Interviewer: What is the target, and where does the binder sit?

Designer: It is an ABM domain-containing protein, and a nanobody covers a site spanning helices, strands and a loop. Every structure and outcome here is a prediction, with no measurement behind it.

Interviewer: The target sequence is: MSEQIRLVILITTLPGRGHEQIAAFERLAPTVRAEEGCLRYDLHQVAGDPDRFVLIEQWAGRQALDAHDAAPHMVEADAANKAFRAGPAEVIRLAADPVA

The starting nanobody is: QVQLVETGGGLVQPGGSLRLSCTASGFTFSDGSEHWVRQAPGKGLEWLSGIGGESGTTFYADSVKGRFTISRDNAKNTLYLQMNSLQPDDTAVYFCAKKGPDEEKLRGFYWGQGTQVTVSS

Modelled complex:
Amino acid sequence: MSEQIRLVILITTLPGRGHEQIAAFERLAPTVRAEEGCLRYDLHQVAGDPDRFVLIEQWAGRQALDAHDAAPHMVEADAANKAFRAGPAEVIRLAADPVA
Amino acid sequence: QVQLVETGGGLVQPGGSLRLSCTASGFTFSDGSEHWVRQAPGKGLEWLSGIGGESGTTFYADSVKGRFTISRDNAKNTLYLQMNSLQPDDTAVYFCAKKGPDEEKLRGFYWGQGTQVTVSS
């Protein structure tokens, strides 16, 4: 029985390049959301900081997340993102269940 | 501290073959996915092939299926791409990418610097 996986991804772009992160997400998100076991894939821009983002992810289980991490579209997206990102995105793993 | 170095590129005639190598150092974790990607002059990146996890299951883009073979030697920490029946459209810089482990709290792949393949008469 797989427990759901909940991630918060912290993204910073190079100064003035936040719009490229948005465009990249708009191109990628339909494909990711169609992956088996993708329950949530949403990008949020930080209020007052156009170059900072939070990506909210939720996966049905480890198998779904591992398949996502190895998918060709994620490899291509990672390569393209290096042009506008300030550094690697940070991953915060949340407990499987939210606090009631 | 992780470095990926591609070798084996060069100039080859149409119909020829090349074998690319990608050697990793500073990180010997072998249970992540590994991939080959290329970028032709003036074009975007094109994913070509991947080899996954501990199973070693291989995957190929339609454009190279039947001509290219991905393999790896975990003892040498090296990924290979055997390229046969090369055509001028295969001219590109070829990159390898290796998935980092989830425990490092960073999302993404390590990338090499690329090796040039030129297919020309």

What holds them together?

Designer: Mainly the binder's CDR3 loop, with framework Trp47 and Trp111 lying against the target helix around Val75. Numbering is sequential along each chain rather than by an antibody scheme. Every edit is made in the binder, on the best design so far, called the template.

Interviewer: Arg107 forms salt bridges with target Glu57 and Asp69 and a backbone hydrogen bond with Ala89. Phe109 rests on target Val75 and Asp78. Do Arg107→Gln and Phe109→Ser make the binder stickier?

Designer: No, it is predicted to be far less sticky, and no reliable pose emerges. Losing the charge, the ring or both could be responsible.

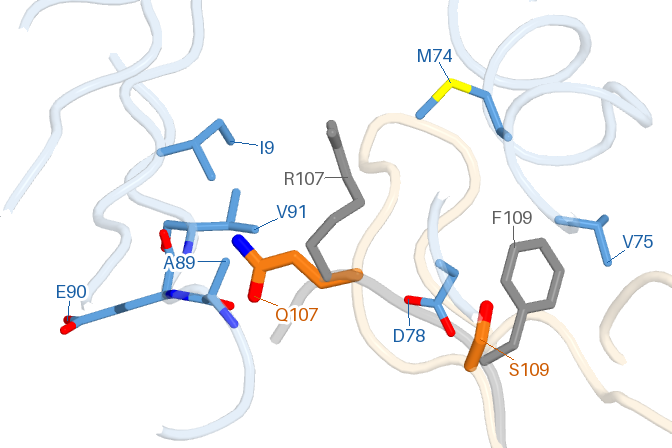
Arg107→Gln and Phe109→Ser overlaid on the template's pose near target Val75, Asp78 and Ala89, with old side chains gray, new ones orange and target residues blue. These views use one predicted model apiece and draw its polar contacts as dashes; the text goes by what most predictions agree on, which may be fewer bonds.

Interviewer: Lys99 touches target Asp69, and Leu106 touches target Pro88. Is binding diminished with Lys99→Trp and Leu106→Asp?

Designer: Yes, predicted binding is greatly diminished, and the placement is uncertain. Aspartate probably suits proline's nonpolar ring poorly, though tryptophan's bulk may also matter.

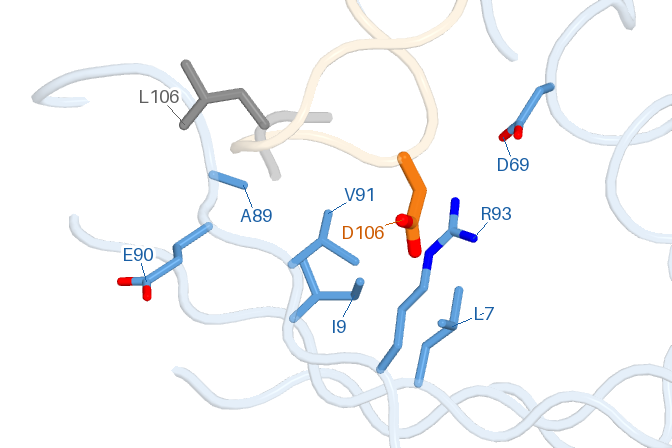
Leu106→Asp overlaid on the template's pose near target Ala89, Glu90 and Val91.

Interviewer: His35 meets target Ala70 and Val75, while Lys105 pairs backbones with target Val91. Are His35→Trp, Lys99→Tyr and Lys105→Arg likely to strengthen binding?

Designer: No, they are expected to weaken it severely. Three larger side chains might crowd the interface, but there is no dependable pose to confirm that.

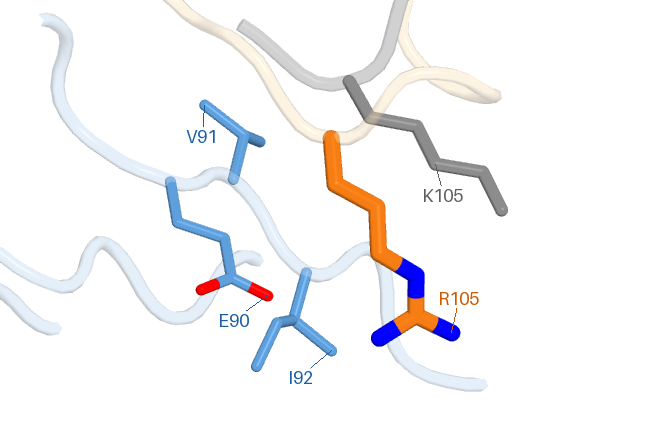
Lys105→Arg beside target Glu90, Val91 and Ile92.

Interviewer: Asp102 makes a salt bridge with target Arg62. Would a mutant with Asp102→Pro and Lys105→Gly be preferred over the template?

Designer: No, the template is predicted to bind better. The mutant's pose is unresolved. It gives up an acid, and both proline and glycine could alter the loop's shape.

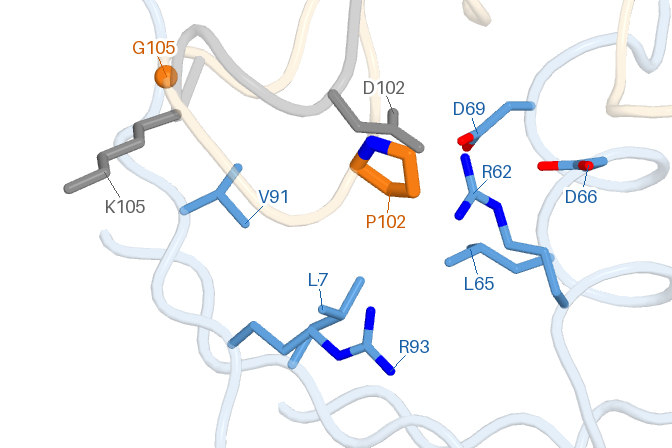
Asp102→Pro and Lys105→Gly near target Arg62, Val91 and Arg93.

Interviewer: Returning to the residues facing target Asp69 and Val75, where does Lys99→Ala with Phe109→Trp stand against the template?

Designer: Far behind in computed binding, without a convincing pose. Tryptophan may be too big for phenylalanine's place, although the alanine's effect cannot be separated.

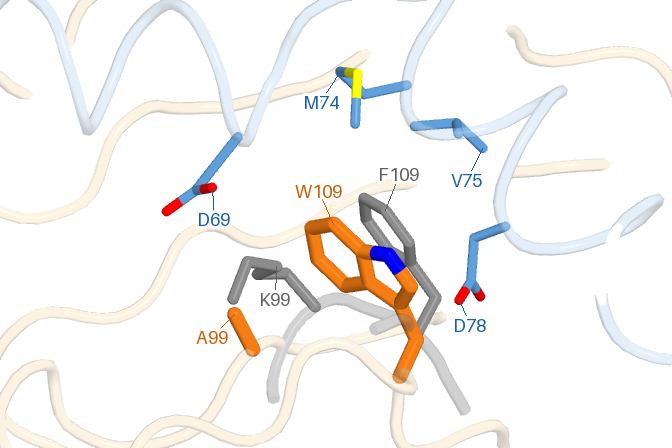
Phe109→Trp and Lys99→Ala near target Asp69, Met74, Val75 and Asp78.

Interviewer: Does Phe109→Ile alone, replacing the ring on target Val75 and Asp78, make the binder stickier?

Designer: No, it is modelled as far less sticky, and it cannot be placed reliably. This single edit suggests that hydrophobicity is insufficient: a flat ring probably fits against the helix in a way a branched chain cannot.

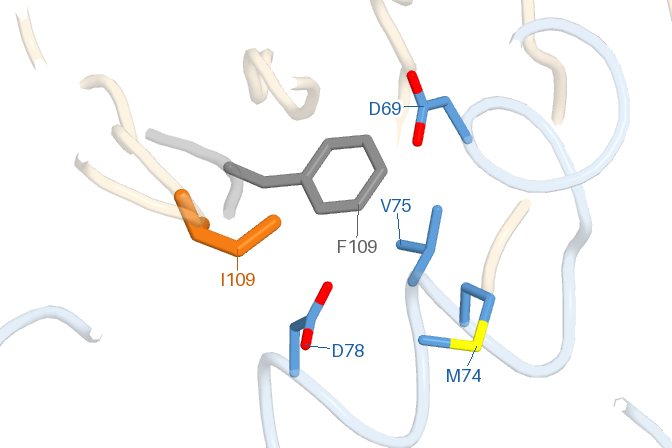
Phe109→Ile beside target Met74, Val75 and Asp78.

Interviewer: Ser33 only grazes target Ala70, and Arg107 bridges the target's Glu57 and Asp69. Is binding diminished with Ser33→Val and Arg107→Lys?

Designer: No, predicted binding is essentially undiminished, and the template stays. Val33 lies against target Asp69 and Ala70. Lys107 keeps the Glu57 bridge and the backbone bond, and touches target Ile9, Ala89 and Val91. Binder Lys99 takes over the Asp69 bridge, which may compensate.

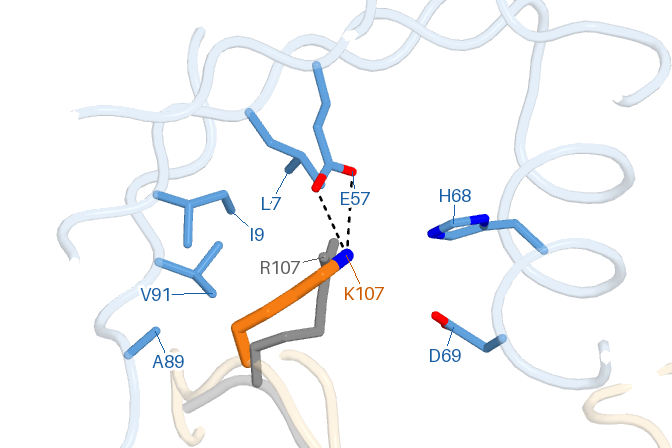
Arg107→Lys among target Ile9, Glu57, Asp69 and Ala89.

Interviewer: Asp102→Asn and Arg107→Ser neutralize the partners of target Arg62, Glu57 and Asp69. Is that likely to strengthen binding?

Designer: No, it is predicted to weaken it. No trustworthy pose results, but neither replacement can form a salt bridge, which is a plausible cause.

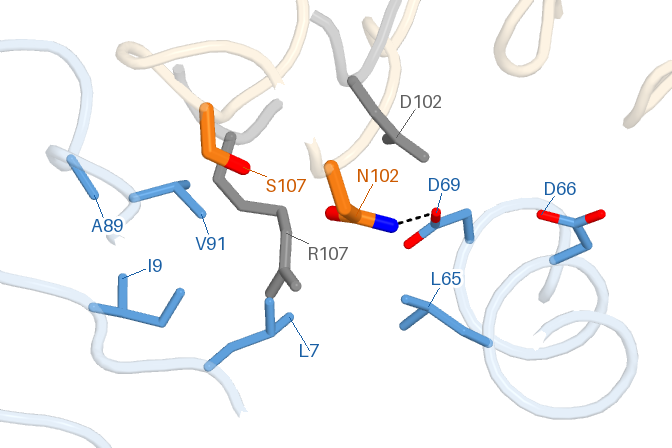
Arg107→Ser and Asp102→Asn near target Ile9, Asp66 and Asp69.

Interviewer: Ser30 and Glu104 have no lasting target contact, while Asp102 pairs with target Arg62. Would Ser30→Thr, Asp102→Glu and Glu104→Ser be preferred?

Designer: No, neither design is predicted to bind better, so the template stays. The longer Glu102 reaches both target Arg62 and Arg93, and Ser104 brushes target Val91. An extra salt bridge need not bring a net gain.

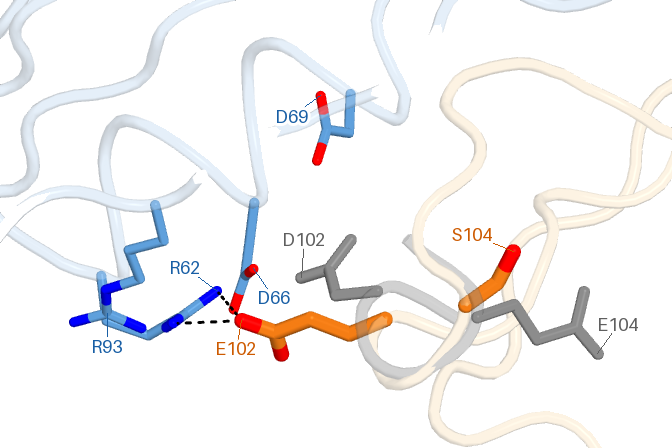
Asp102→Glu and Glu104→Ser near target Arg62 and Arg93.

Interviewer: Where does Lys99→Arg with Asp102→Glu stand, changing the contacts with target Asp69 and Arg62?

Designer: Ahead in predicted binding, and it becomes the template. Arg99 adds a salt bridge to Asp69, Glu102 keeps Arg62, and binder Leu106 gains contact with target Glu90. The new bridge may help, though neither edit is tested alone.

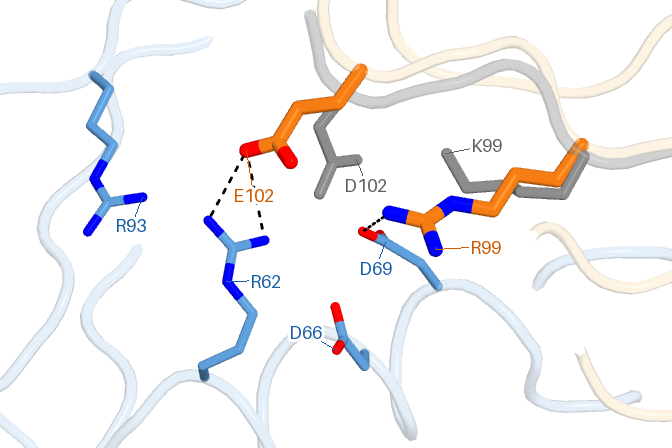
Asp102→Glu and Lys99→Arg near target Arg62, Asp69 and Arg93.

Interviewer: Glu102 and Arg107 hold salt bridges, and Phe109 covers target Val75. Do Glu102→Pro, Arg107→Ser and Phe109→Ile make the binder stickier?

Designer: No, far less sticky by prediction, with no settled pose. Isoleucine at 109 is damaging by itself in the starting design, and the missing charges probably add to that.

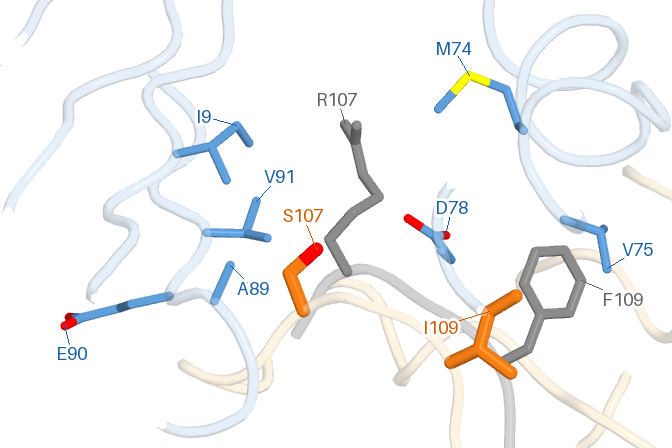
Arg107→Ser and Phe109→Ile near target Ile9, Val75 and Asp78.

Interviewer: Gly100 makes no consistent contact with the target. Is binding diminished in the Gly100→Ala mutant?

Designer: No, computed binding is enhanced, and this is the new template. Alanine makes no consistent contact either, so contacts do not explain the gain. Its methyl group may restrict CDR3 to shapes that suit the site.

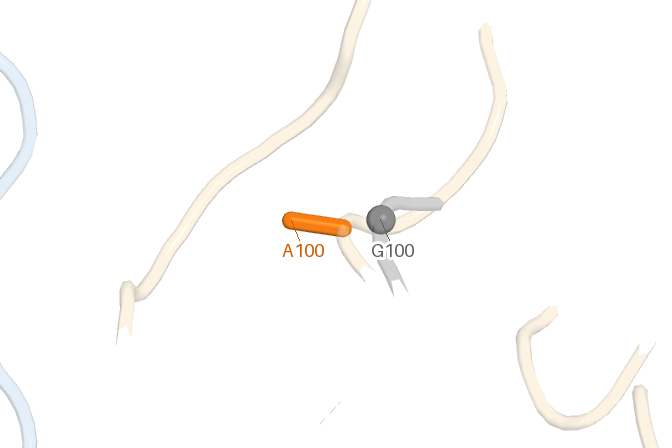
Gly100→Ala, with no target residue close enough to draw.

Interviewer: Glu102 pairs with target Arg62, and Arg107 with target Glu57 and Asp69. Are Glu102→Asp and Arg107→Val likely to strengthen binding?

Designer: No, they are expected to weaken it greatly. Asp102 retains its bridge. Val107 keeps the backbone bond to target Ala89 and touches Ile9 and Val91, but cannot pair with the acids, which is probably the main cost. Binder Trp47 also loses its hydrogen bond to target Glu76.

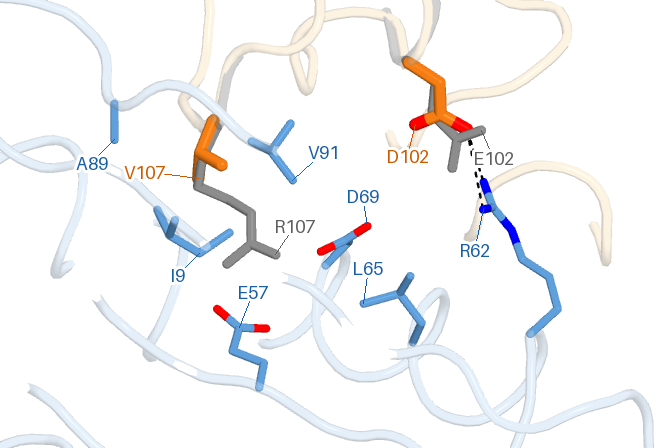
Arg107→Val and Glu102→Asp near target Glu57, Arg62 and Asp69.

Interviewer: Lys105 holds target Val91 through its backbone. Would Lys105→Gly alone be preferred over the template?

Designer: No, the template is modelled as binding better. The backbone bond survives, and binder Arg107 even gains contacts with target His68 and Val91. The contacts leave the loss unexplained, though glycine may loosen the loop.

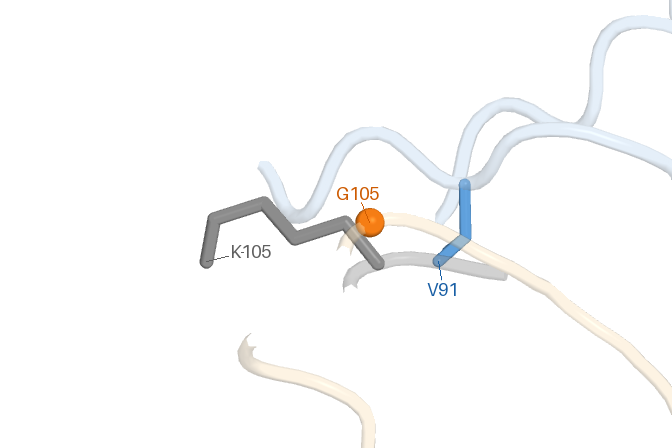
Lys105→Gly beside target Val91.

Interviewer: Glu34 and Gly52 have no stable target partners. Where does a mutant combining Glu34→Ser, Gly52→Met and Lys105→Gly stand?

Designer: Ahead in predicted binding, and all three edits enter the template. Met52 reaches target Ala70, Gly105 keeps its backbone bond, and Glu102 adds a bridge to target Arg93. Since the glycine alone is unfavorable, the gain plausibly comes from methionine's packing, from removing an acid when the site is itself acidic, or from both.

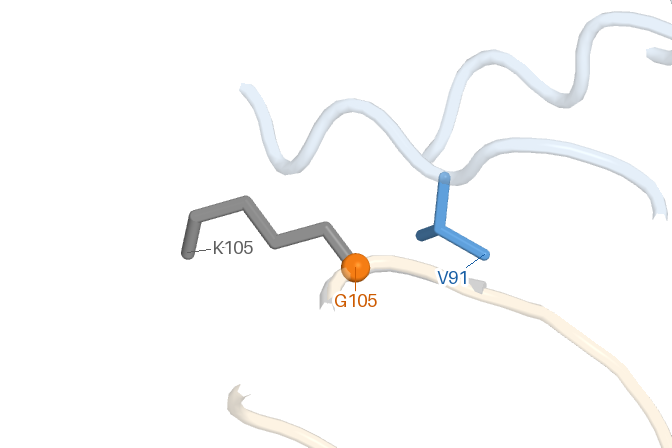
Lys105→Gly in the triple mutant, beside target Val91.

Interviewer: Thr28, in CDR1, has no regular contact with the target. Does Thr28→Ala make the binder stickier?

Designer: No, it is predicted to be about equally sticky, and the template stays. Alanine does not engage the target either, which fits a position outside the interface.

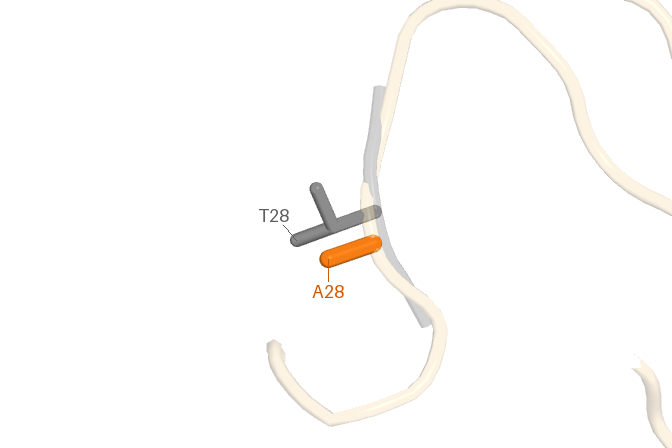
Thr28→Ala, with no target residue near enough to show.

Interviewer: Thr57, in the binder's CDR2, lacks a steady partner, whereas Arg99 bridges to target Asp69. Is binding diminished with Thr57→Ser and Arg99→Ser?

Designer: No, predicted binding is enhanced, and both edits join the template. Neither serine holds a target contact, so the interface offers no direct explanation. Binder Arg107 already pairs with Asp69, perhaps making a second bulky cation dispensable.

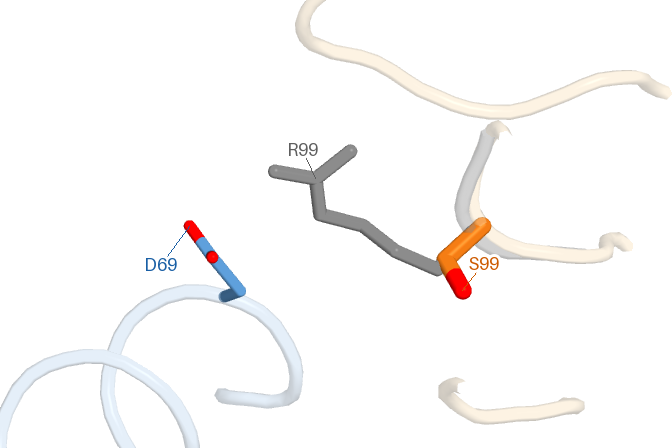
Arg99→Ser near target Asp69.

Interviewer: Leu106 lies on target Pro88 and Glu90. Phe109 still covers target Val75, with backbone hydrogen bonds to Asp78 and Lys82. Are Leu106→Thr and Phe109→Ser likely to strengthen binding?

Designer: No, the prediction is much weaker binding, with no clear pose. Two small polar side chains probably cannot replace the lost nonpolar surface.

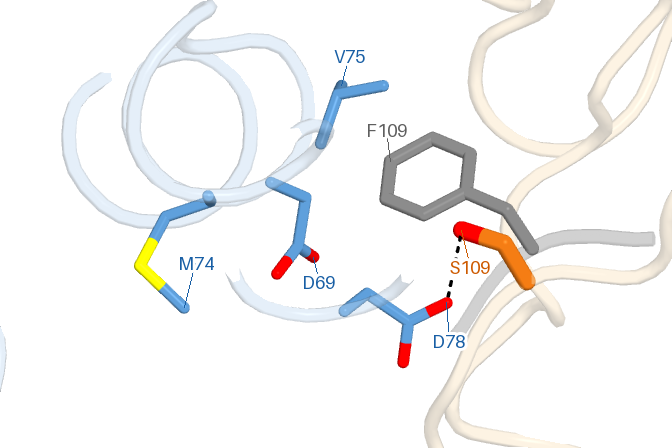
Phe109→Ser near target Met74, Val75 and Asp78.

Interviewer: Met52 touches target Ala70, and Phe109 sits on target Val75 and Asp78. Would Met52→Lys with Phe109→Lys be preferred?

Designer: No, the template is predicted to bind far better. Both lysines keep those packing partners, and Lys109 adds a hydrogen bond to the backbone of target Asp69. However, binder Glu54 comes close to target Asp66, a like charge. That repulsion and the cost of burying lysine may outweigh the new bond.

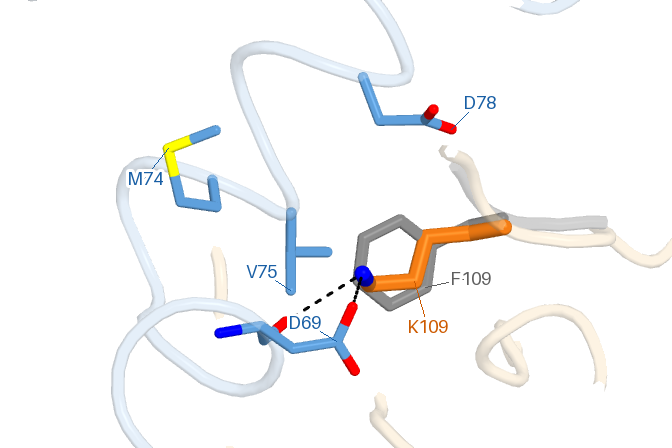
Phe109→Lys near target Asp69, Val75 and Asp78.

Interviewer: Which design is best overall?

Designer: The template carrying Glu34→Ser, Gly52→Met, Thr57→Ser, Lys99→Ser, Gly100→Ala, Asp102→Glu and Lys105→Gly. It is predicted to bind far better than the start, with a confidently modelled interface.

Its sequence is: QVQLVETGGGLVQPGGSLRLSCTASGFTFSDGSSHWVRQAPGKGLEWLSGIMGESGSTFYADSVKGRFTISRDNAKNTLYLQMNSLQPDDTAVYFCAKSAPEEEGLRGFYWGQGTQVTVSS

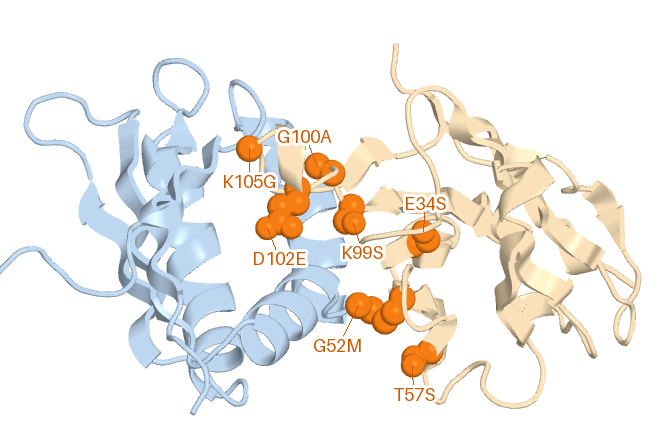
The whole final complex, with the target pale blue, the binder pale orange and side chains that differ from the start as orange spheres.

Interviewer: What does this target want from a binder?

Designer: The predictions favor two CDR3 anchors: phenylalanine at 109 against target Val75 and Asp78, and a positive charge at 107 facing target Glu57 and Asp69. Arginine serves there, as does lysine when accompanied by Val33. They also favor an acid at 102 for target Arg62, and retain leucine at 106 over target Pro88, although neither position is tested alone. The backbones of 105 and 107 pair with target Val91 and Ala89.

Around that core, binder His35, Trp47, Met52 and Trp111 cover the target's helical surface, with the two tryptophans never varied. Alanine is favored over glycine at 100, and position 99 can do without a salt bridge. The things to avoid are replacing Phe109, even with another hydrophobic residue, and removing the charge at 107. Mutants with a bulky aromatic at 99 or proline at 102 also fare poorly in the predictions, though always alongside other edits.